# Nanobody variants against a PadR family regulator

The target is a PadR family transcriptional regulator from the Bacteroidota/Chlorobiota group.

Target sequence: MITRSLATATLRPMVLALLDGRPEYGYQIIARIRKLSGGEIDWTTGTLYPFLHGLENEGLVESFWQAAESAPRRKYYRLTPAGERALEAERTQWQQVHAMLAPLFAGGR

Starting nanobody, numbered sequentially along the chain: QVQLQESGGGLVQAGGSLRLSCAVSGITFSNAILYWYRQAPGKQRELVAIIDPSGDTDYADSAKGRFTISRDNTKNTVYLQMDNLKPEDTAVYYCNAEDIDGDYWGQGTQVTVSS

Co-folded model of the target and the binder:
């Protein structure tokens, strides 16, 4: 379990990564964030949808309305090509953070 | 206790307008996805309009261009403005709110459009 402040710092790369490979709808995104954060982040749709709207305004995600059989029409999100590039940039940055910290944690030598 | 209360239905002549309201209590309204459905006699309930927490909307084909869904988070109320009404719009209209915890329905309000 990571601290709330660290989990908050990872929200942008976490959301981009959750949308990689398949579209997701809001409640599924909330559930996955809660699970990945060990319960430290428990977003509502009132927080999530404006966050996703911001990413959409940046051109990183796009949305569409889709009905499943016997289910209400829901709004799904997926990465754009620019969003895929942003995710790769986020991945690189977090790899660099790990590379800086790992030798220090291994004994301070 | 979640409560949804529709109002604004009634009898109107074809070509007229009505504004439906639905007051919502017992949930955090700003988090909810709000829907209007309708059910005509002998037919299945059908979607009319959706508005999400960010204010983005979607409509059934039968409603596009004539109906407008809106929300007022300060009054915990969702609206359906219905213009250029036709006799085929006659139905019971239902307010529906969805949040992460559940799916909640109003009792419905009758709209009758006379030719």
């Amino acid at each position: 379990m990571i601290t709330r402040s660290l989990a908050t710092a990872t929200l942008r790369p976490m959301v981009l990564a959750l949308l990689d490979g398949r579209p997701e709808y809001g409640y599924q995104i909330i559930a996955r964030i809660r699970k990945l954060s060990g319960g430290e982040i428990d977003w509502t749709t009132g927080t999530l949808y404006p966050f996703l709207h911001g990413l959409e305004n940046e051109g990183l995600v796009e949305s569409f309305w889709q009905a499943a059989e016997s289910a209400p029409r829901r709004k799904y999100y997926r990465l754009t090509p620019a969003g895929e590039r942003a995710l790769e940039a986020e991945r690189t940055q977090w790899q660099q953070v790990h590379a800086m910290l790992a030798p220090l944690f291994a004994g301070g030598r | 206790q979640v409560q949804l209360q529709e109002s604004g239905g009634g009898l109107v002549q074809a070509g007229g307008s009505l504004r439906l309201s639905c007051a919502v209590s017992g949930i955090t309204f700003s988090n909810a996805i709000l829907y209007w459905y309708r059910q005509a006699p002998g037919k299945q309930r059908e979607l009319v309009a959706i508005i999400d927490p960010s204010g983005d909307t979607d409509y059934a084909d039968s409603a596009k261009g004539r109906f407008t869904i809106s929300r007022d988070n300060t009054k915990n109320t969702v609206y359906l403005q219905m213009d250029n009404l036709k006799p085929e719009d006659t139905a019971v209209y239902y307010c529906n709110a969805e949040d992460i915890d559940g799916d909640y329905w109003g009792q419905g309000t009758q709209v009758t459009v006379s030719s």

All structures and changes in binding described here are computed predictions, not measurements.

## 1. p.Ile100Leu

Placed in the starting nanobody, p.Ile100Leu leaves predicted binding about where it was. Neither CDR3 isomer yields a reliable docked structure, so there are no contacts to compare. The starting sequence remains the template.

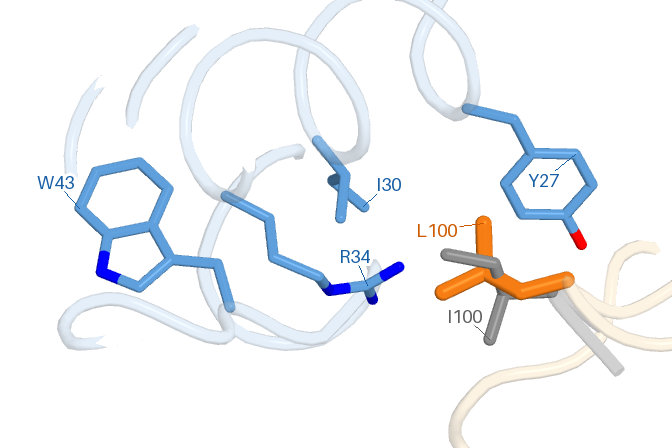
p.Ile100Leu near target Tyr27, Ile30 and Arg34, with the old side chain gray, the new one orange and target residues blue. Dashes in these pictures mark polar contacts in a single prediction; the text follows the consensus of the predictions, so the two can differ.

## 2. p.Pro53Lys

Introduced into this binder, p.Pro53Lys is a predicted setback. A flexible cation replaces a rigid ring in CDR2, but placement is uncertain with either residue, so contacts cannot explain the loss.

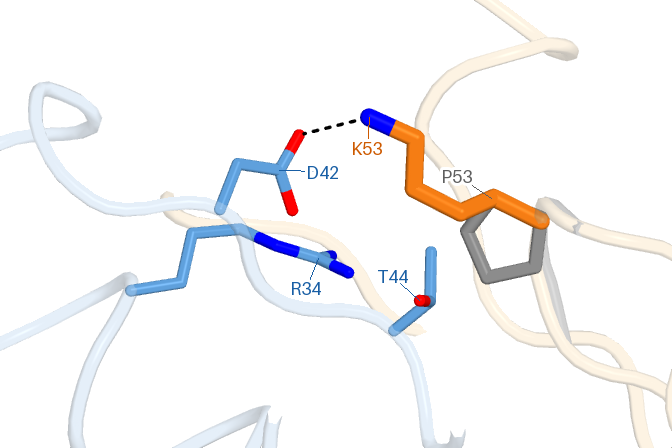
p.Pro53Lys near target Arg34, Asp42 and Thr44, with the old binder overlaid on the new pose.

## 3. p.Asn31Asp

According to the structural model, p.Asn31Asp greatly increases binding. A credible complex appears, in which CDR1 Asp31 hydrogen-bonds to and rests against target Thr45 and makes a backbone hydrogen bond with target Tyr27. The carboxylate is plausibly a better partner for the threonine than the amide is. This variant becomes the template.

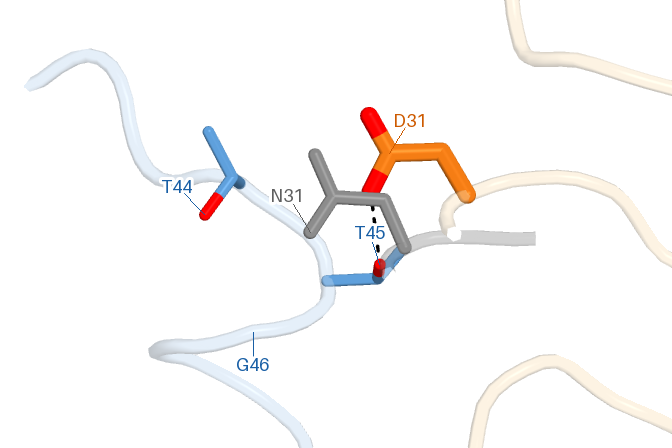
p.Asn31Asp beside target Thr44, Thr45 and Gly46.

## 4. p.Asp31Ser

p.Asp31Ser sharply weakens predicted binding. The bonds to target Thr45 and Tyr27 give way to an uncertain docking. Serine, like asparagine, is polar but neutral, which suggests that polarity alone is insufficient here.

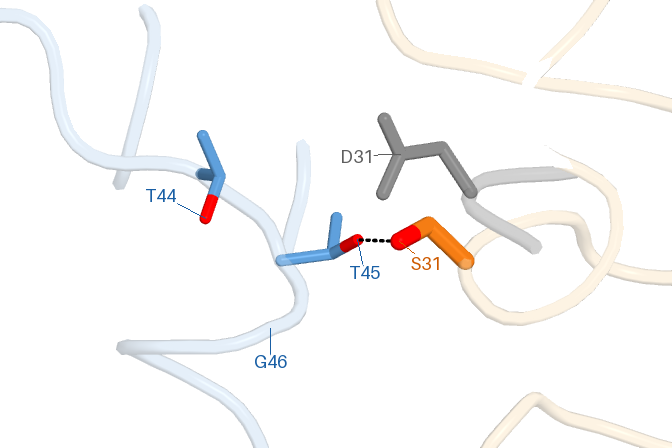
p.Asp31Ser beside target Thr44, Thr45 and Gly46.

## 5. p.Pro53Val

The model says p.Pro53Val leaves the interface about as strong. Valine lies against target Thr45 and Tyr49, as proline does. Binder Ile100 gains contact with target Ile30, while binder Ser54 and Asp56 lose their packing against target Tyr49 and Lys75, respectively. The template keeps proline.

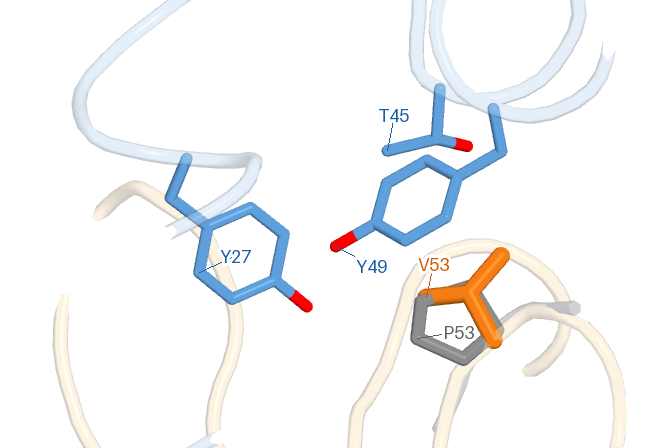
p.Pro53Val among target Tyr27, Thr45 and Tyr49.

## 6. p.Pro53Asp

The binding outlook for p.Pro53Asp is likely very negative. Proline's packing on target Thr45 and Tyr49 is replaced by no dependable arrangement. With lysine also unfavorable and valine tolerated, this position appears to prefer a compact nonpolar residue to either charge.

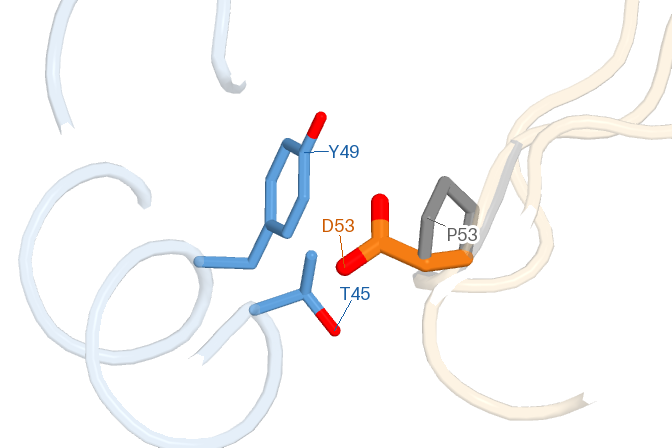
p.Pro53Asp near target Thr45 and Tyr49, with the variant overlaid on the template's pose.

## 7. p.Tyr35Glu

In the template, p.Tyr35Glu shifts predicted binding very unfavorably. CDR1 Tyr35 leans on target Pro72 and hydrogen-bonds to the backbone of target Arg73, whereas the glutamate variant has no settled position. Despite the basic residues nearby, an acid seems unable to replace the ring and its hydroxyl.

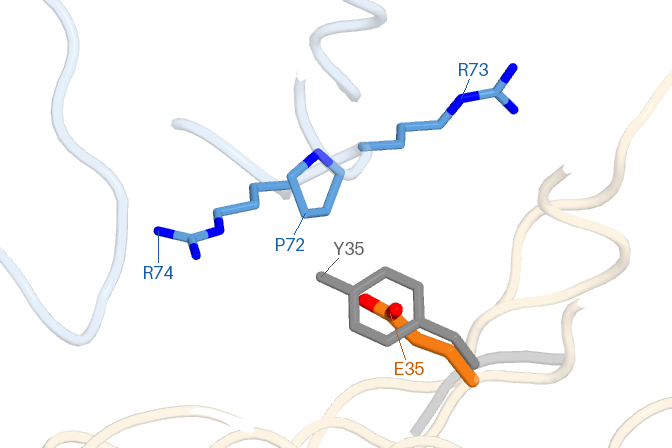
p.Tyr35Glu beside target Pro72, Arg73 and Arg74.

## 8. p.Asp52Phe

Introduced into this binder, p.Asp52Phe is a major setback for modelled binding. CDR2 Asp52 sits against target Trp65. Phenylalanine could in principle stack there, but the complex becomes uncertain, perhaps because the ring is too bulky.

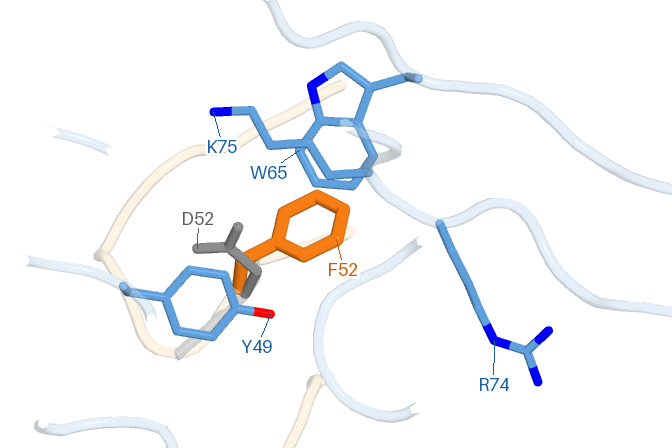
p.Asp52Phe near target Tyr49, Trp65 and Lys75, with the variant overlaid on the template's pose.

## 9. p.Ile50Val

According to the structural model, p.Ile50Val increases binding. CDR2 Ile50 touches target Trp65 and Arg73; valine keeps only the tryptophan. However, binder Asp58 now packs against that arginine, and binder Thr57 gains a backbone hydrogen bond with target Trp65. Removing one carbon may let CDR2 settle closer. The substitution joins Asp31 in the template.

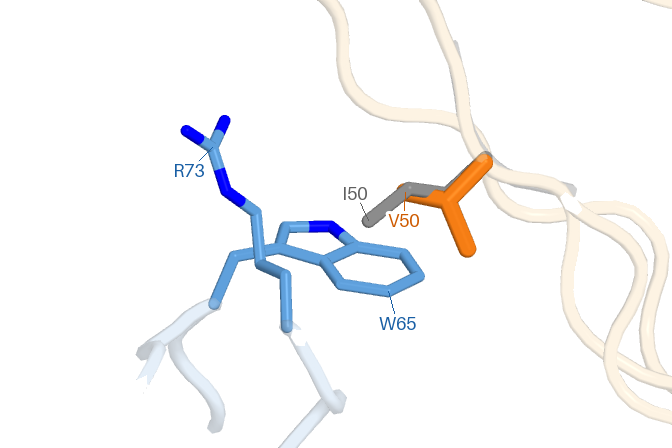
p.Ile50Val beside target Trp65 and Arg73.

## 10. p.Asp58Asn

p.Asp58Asn weakens predicted binding. Both CDR2 residues pack against target Trp65 and Arg73, but the salt bridge to the arginine becomes an ordinary hydrogen bond. Binder Thr57 also loses its backbone bond with the tryptophan. As the side chains are similar in shape, charge probably matters here.

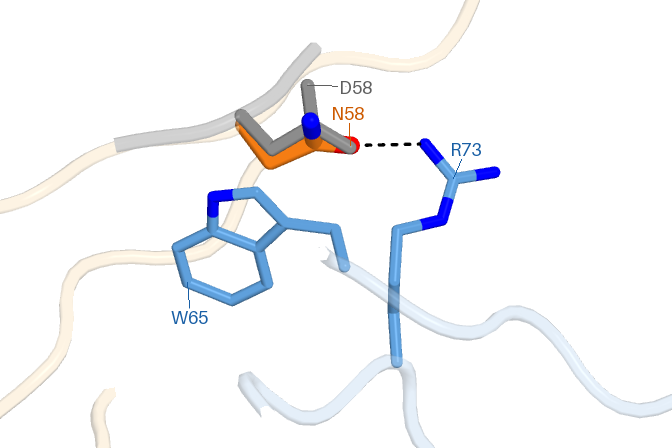
p.Asp58Asn beside target Trp65 and Arg73.

## 11. p.Val50Leu

The model says p.Val50Leu severely weakens the interface. Valine nestles against target Trp65, while leucine leaves the docking unresolved. Isoleucine, equal in size to leucine, does support a complex, so branching at the beta carbon may count alongside small size.

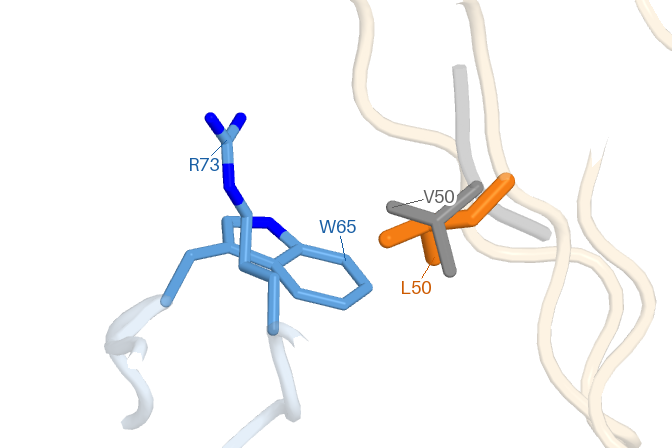
p.Val50Leu beside target Trp65 and Arg73.

## 12. p.Pro53Val

With Val50 now present, the binding outlook for p.Pro53Val is likely neutral. Valine retains contact with target Tyr49 but gives up target Thr45, at no evident cost. Proline stays, although its ring appears dispensable.

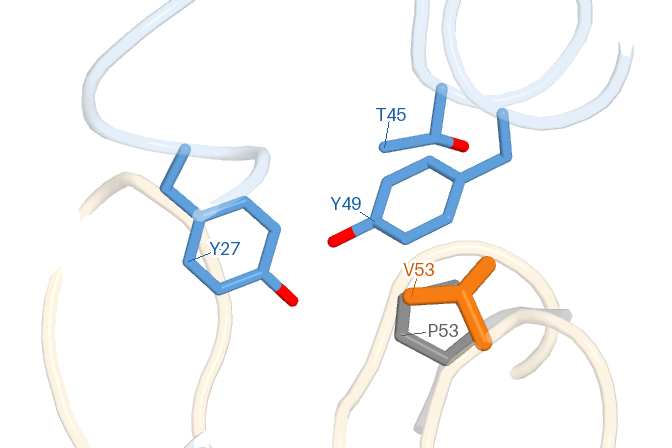
p.Pro53Val among target Tyr27, Thr45 and Tyr49.

## 13. p.Ile100Leu

Placed in the current template, p.Ile100Leu leaves predicted binding essentially unchanged. Both isomers pack against target Tyr27, so this CDR3 contact seems less sensitive to branching than binder position 50. Isoleucine is retained.

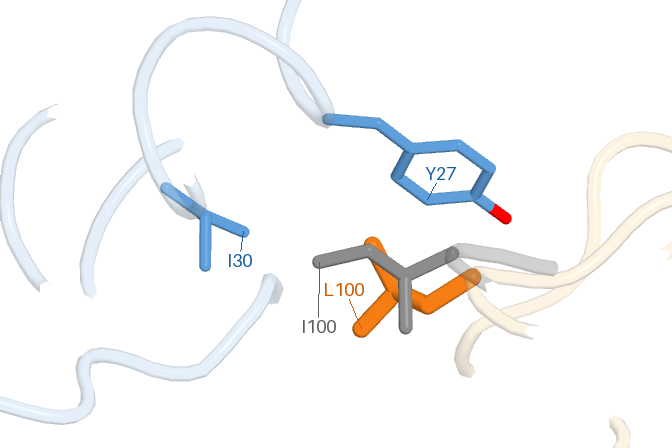
p.Ile100Leu beside target Tyr27 and Ile30.

## 14. p.Asp52Asn

Introduced into this binder, p.Asp52Asn is a neutral change for predicted binding. Asparagine meets target Trp65 just as aspartate does. Together with the phenylalanine result, this suggests that fit matters more than charge. The template keeps aspartate.

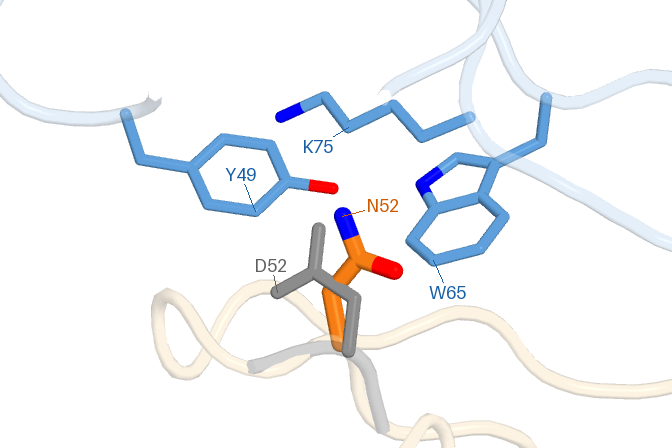
p.Asp52Asn among target Tyr49, Trp65 and Lys75.

## 15. p.Asp31Phe

According to the structural model, p.Asp31Phe decreases binding. The backbone bond with target Tyr27 survives, but the ring contacts target Thr44 and forfeits both the packing and the hydrogen bond with target Thr45. This new contact may explain why phenylalanine sustains a defined complex where serine and asparagine do not.

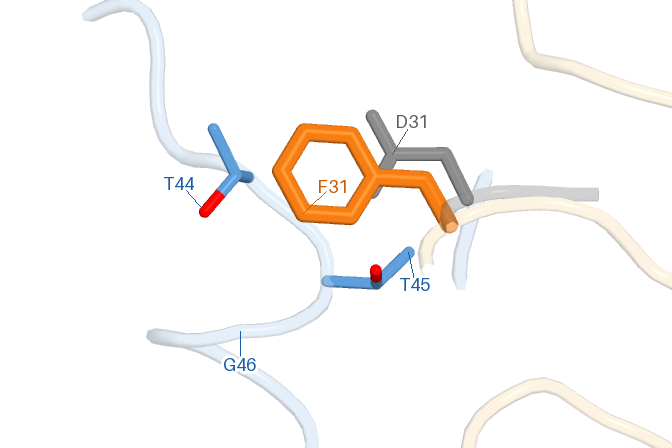
p.Asp31Phe beside target Thr44, Thr45 and Gly46.

## 16. p.Asp56Gln

p.Asp56Gln is predicted to weaken binding drastically. CDR2 Asp56 packs against target Lys75 and forms a salt bridge with it; the glutamine variant cannot be placed reliably. Lost charge is a likely cause, though the added length may contribute.

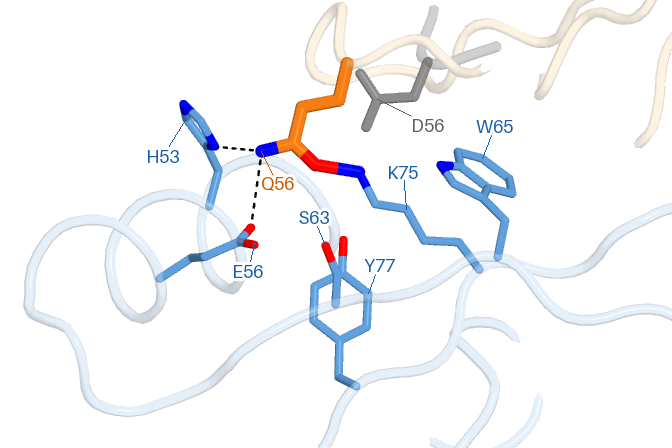
p.Asp56Gln near target His53, Trp65, Lys75 and Tyr77.

## 17. p.Tyr35Phe

The model says p.Tyr35Phe greatly weakens the interface. Only a hydroxyl is removed, yet no trustworthy complex remains. Phenylalanine keeps a ring that could cover target Pro72, so the result points to tyrosine's hydrogen bond with the backbone of target Arg73. Glutamate normally cannot donate such a bond either.

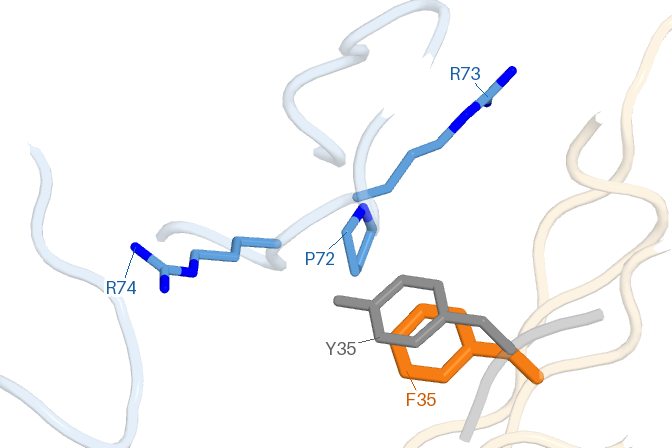
p.Tyr35Phe beside target Pro72, Arg73 and Arg74.

## 18. p.Ile33Gln

The binding outlook for p.Ile33Gln is likely positive. This CDR1 position keeps its backbone bond with target Tyr27, but trades packing on that ring for a hydrogen bond to the backbone of target Arg73. The amide probably adds a second hold on the loop that binder Tyr35 already engages. Gln33 enters the template.

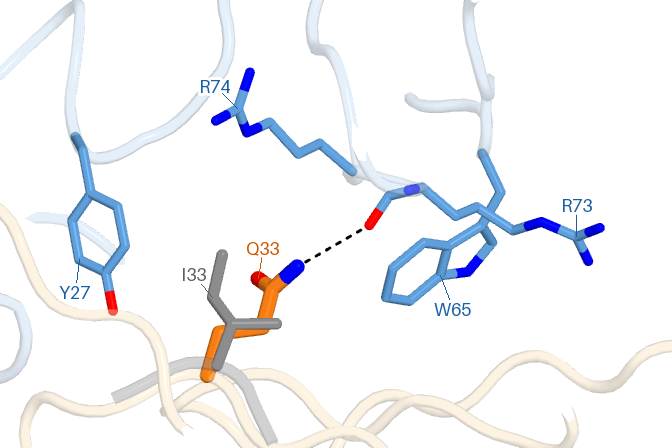
p.Ile33Gln among target Tyr27, Trp65, Arg73 and Arg74.

## 19. p.Ser54Asn

In the template, p.Ser54Asn shifts predicted binding unfavorably. Asparagine preserves the CDR2 contact with target Tyr49 and adds a hydrogen bond to target His53. However, binder Asp56 stops packing against target Lys75, and binder Thr57 loses its backbone bond with target Trp65. The larger residue may displace the loop, costing more than the new bond returns. Serine stays.

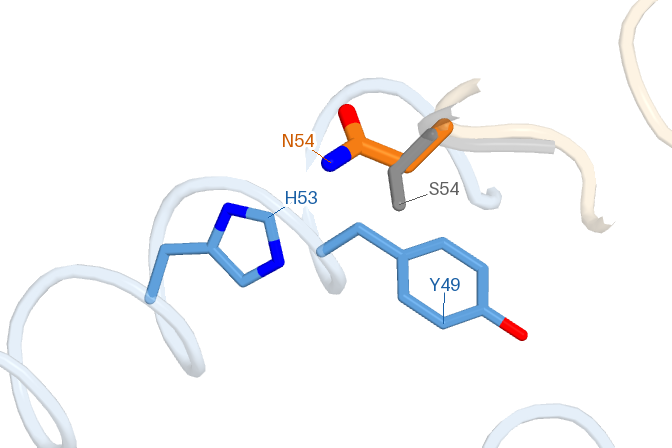
p.Ser54Asn beside target Tyr49 and His53.

## The resulting nanobody

The best design is p.Asn31Asp + p.Ile33Gln + p.Ile50Val, with a confidently modelled interface and far better predicted binding than the starting nanobody.

Final sequence: QVQLQESGGGLVQAGGSLRLSCAVSGITFSDAQLYWYRQAPGKQRELVAVIDPSGDTDYADSAKGRFTISRDNTKNTVYLQMDNLKPEDTAVYYCNAEDIDGDYWGQGTQVTVSS

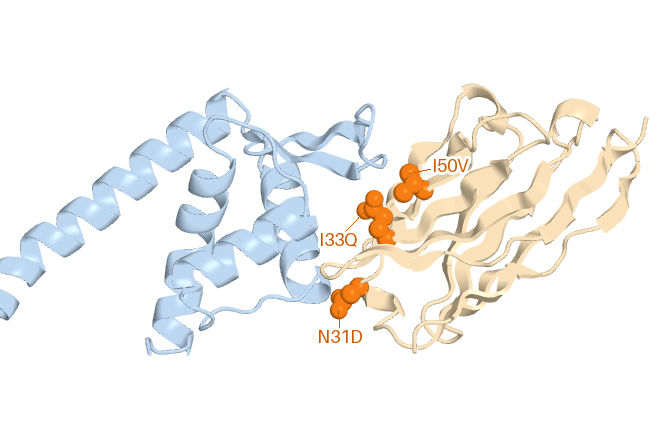
The final complex, with the target pale blue, the binder pale orange and the substituted side chains as orange spheres.

## What the target favors

In CDR1, the predictions favor aspartate at position 31 for target Thr45, and glutamine at 33 and tyrosine at 35 for hydrogen bonds to the backbone of target Arg73.

In CDR2, they favor acids at 56 and 58, paired with target Lys75 and Arg73, and compact residues nearby. These are valine at 50 and aspartate or asparagine at 52 against target Trp65, then proline or valine at 53 and serine at 54 against target Tyr49.

In CDR3, isoleucine and leucine serve equally at 100 beside target Tyr27. Binder Glu98 forms a salt bridge with target Arg74, and binder Leu47 and Tyr59 contact target Arg73, but these positions are untested.

The predictions argue against neutral replacements at binder positions 31, 56 and 58, removing the Tyr35 hydroxyl, placing a charge at 53, or enlarging 50, 52 or 54. An added hydrogen bond is favored only when the surrounding interface holds.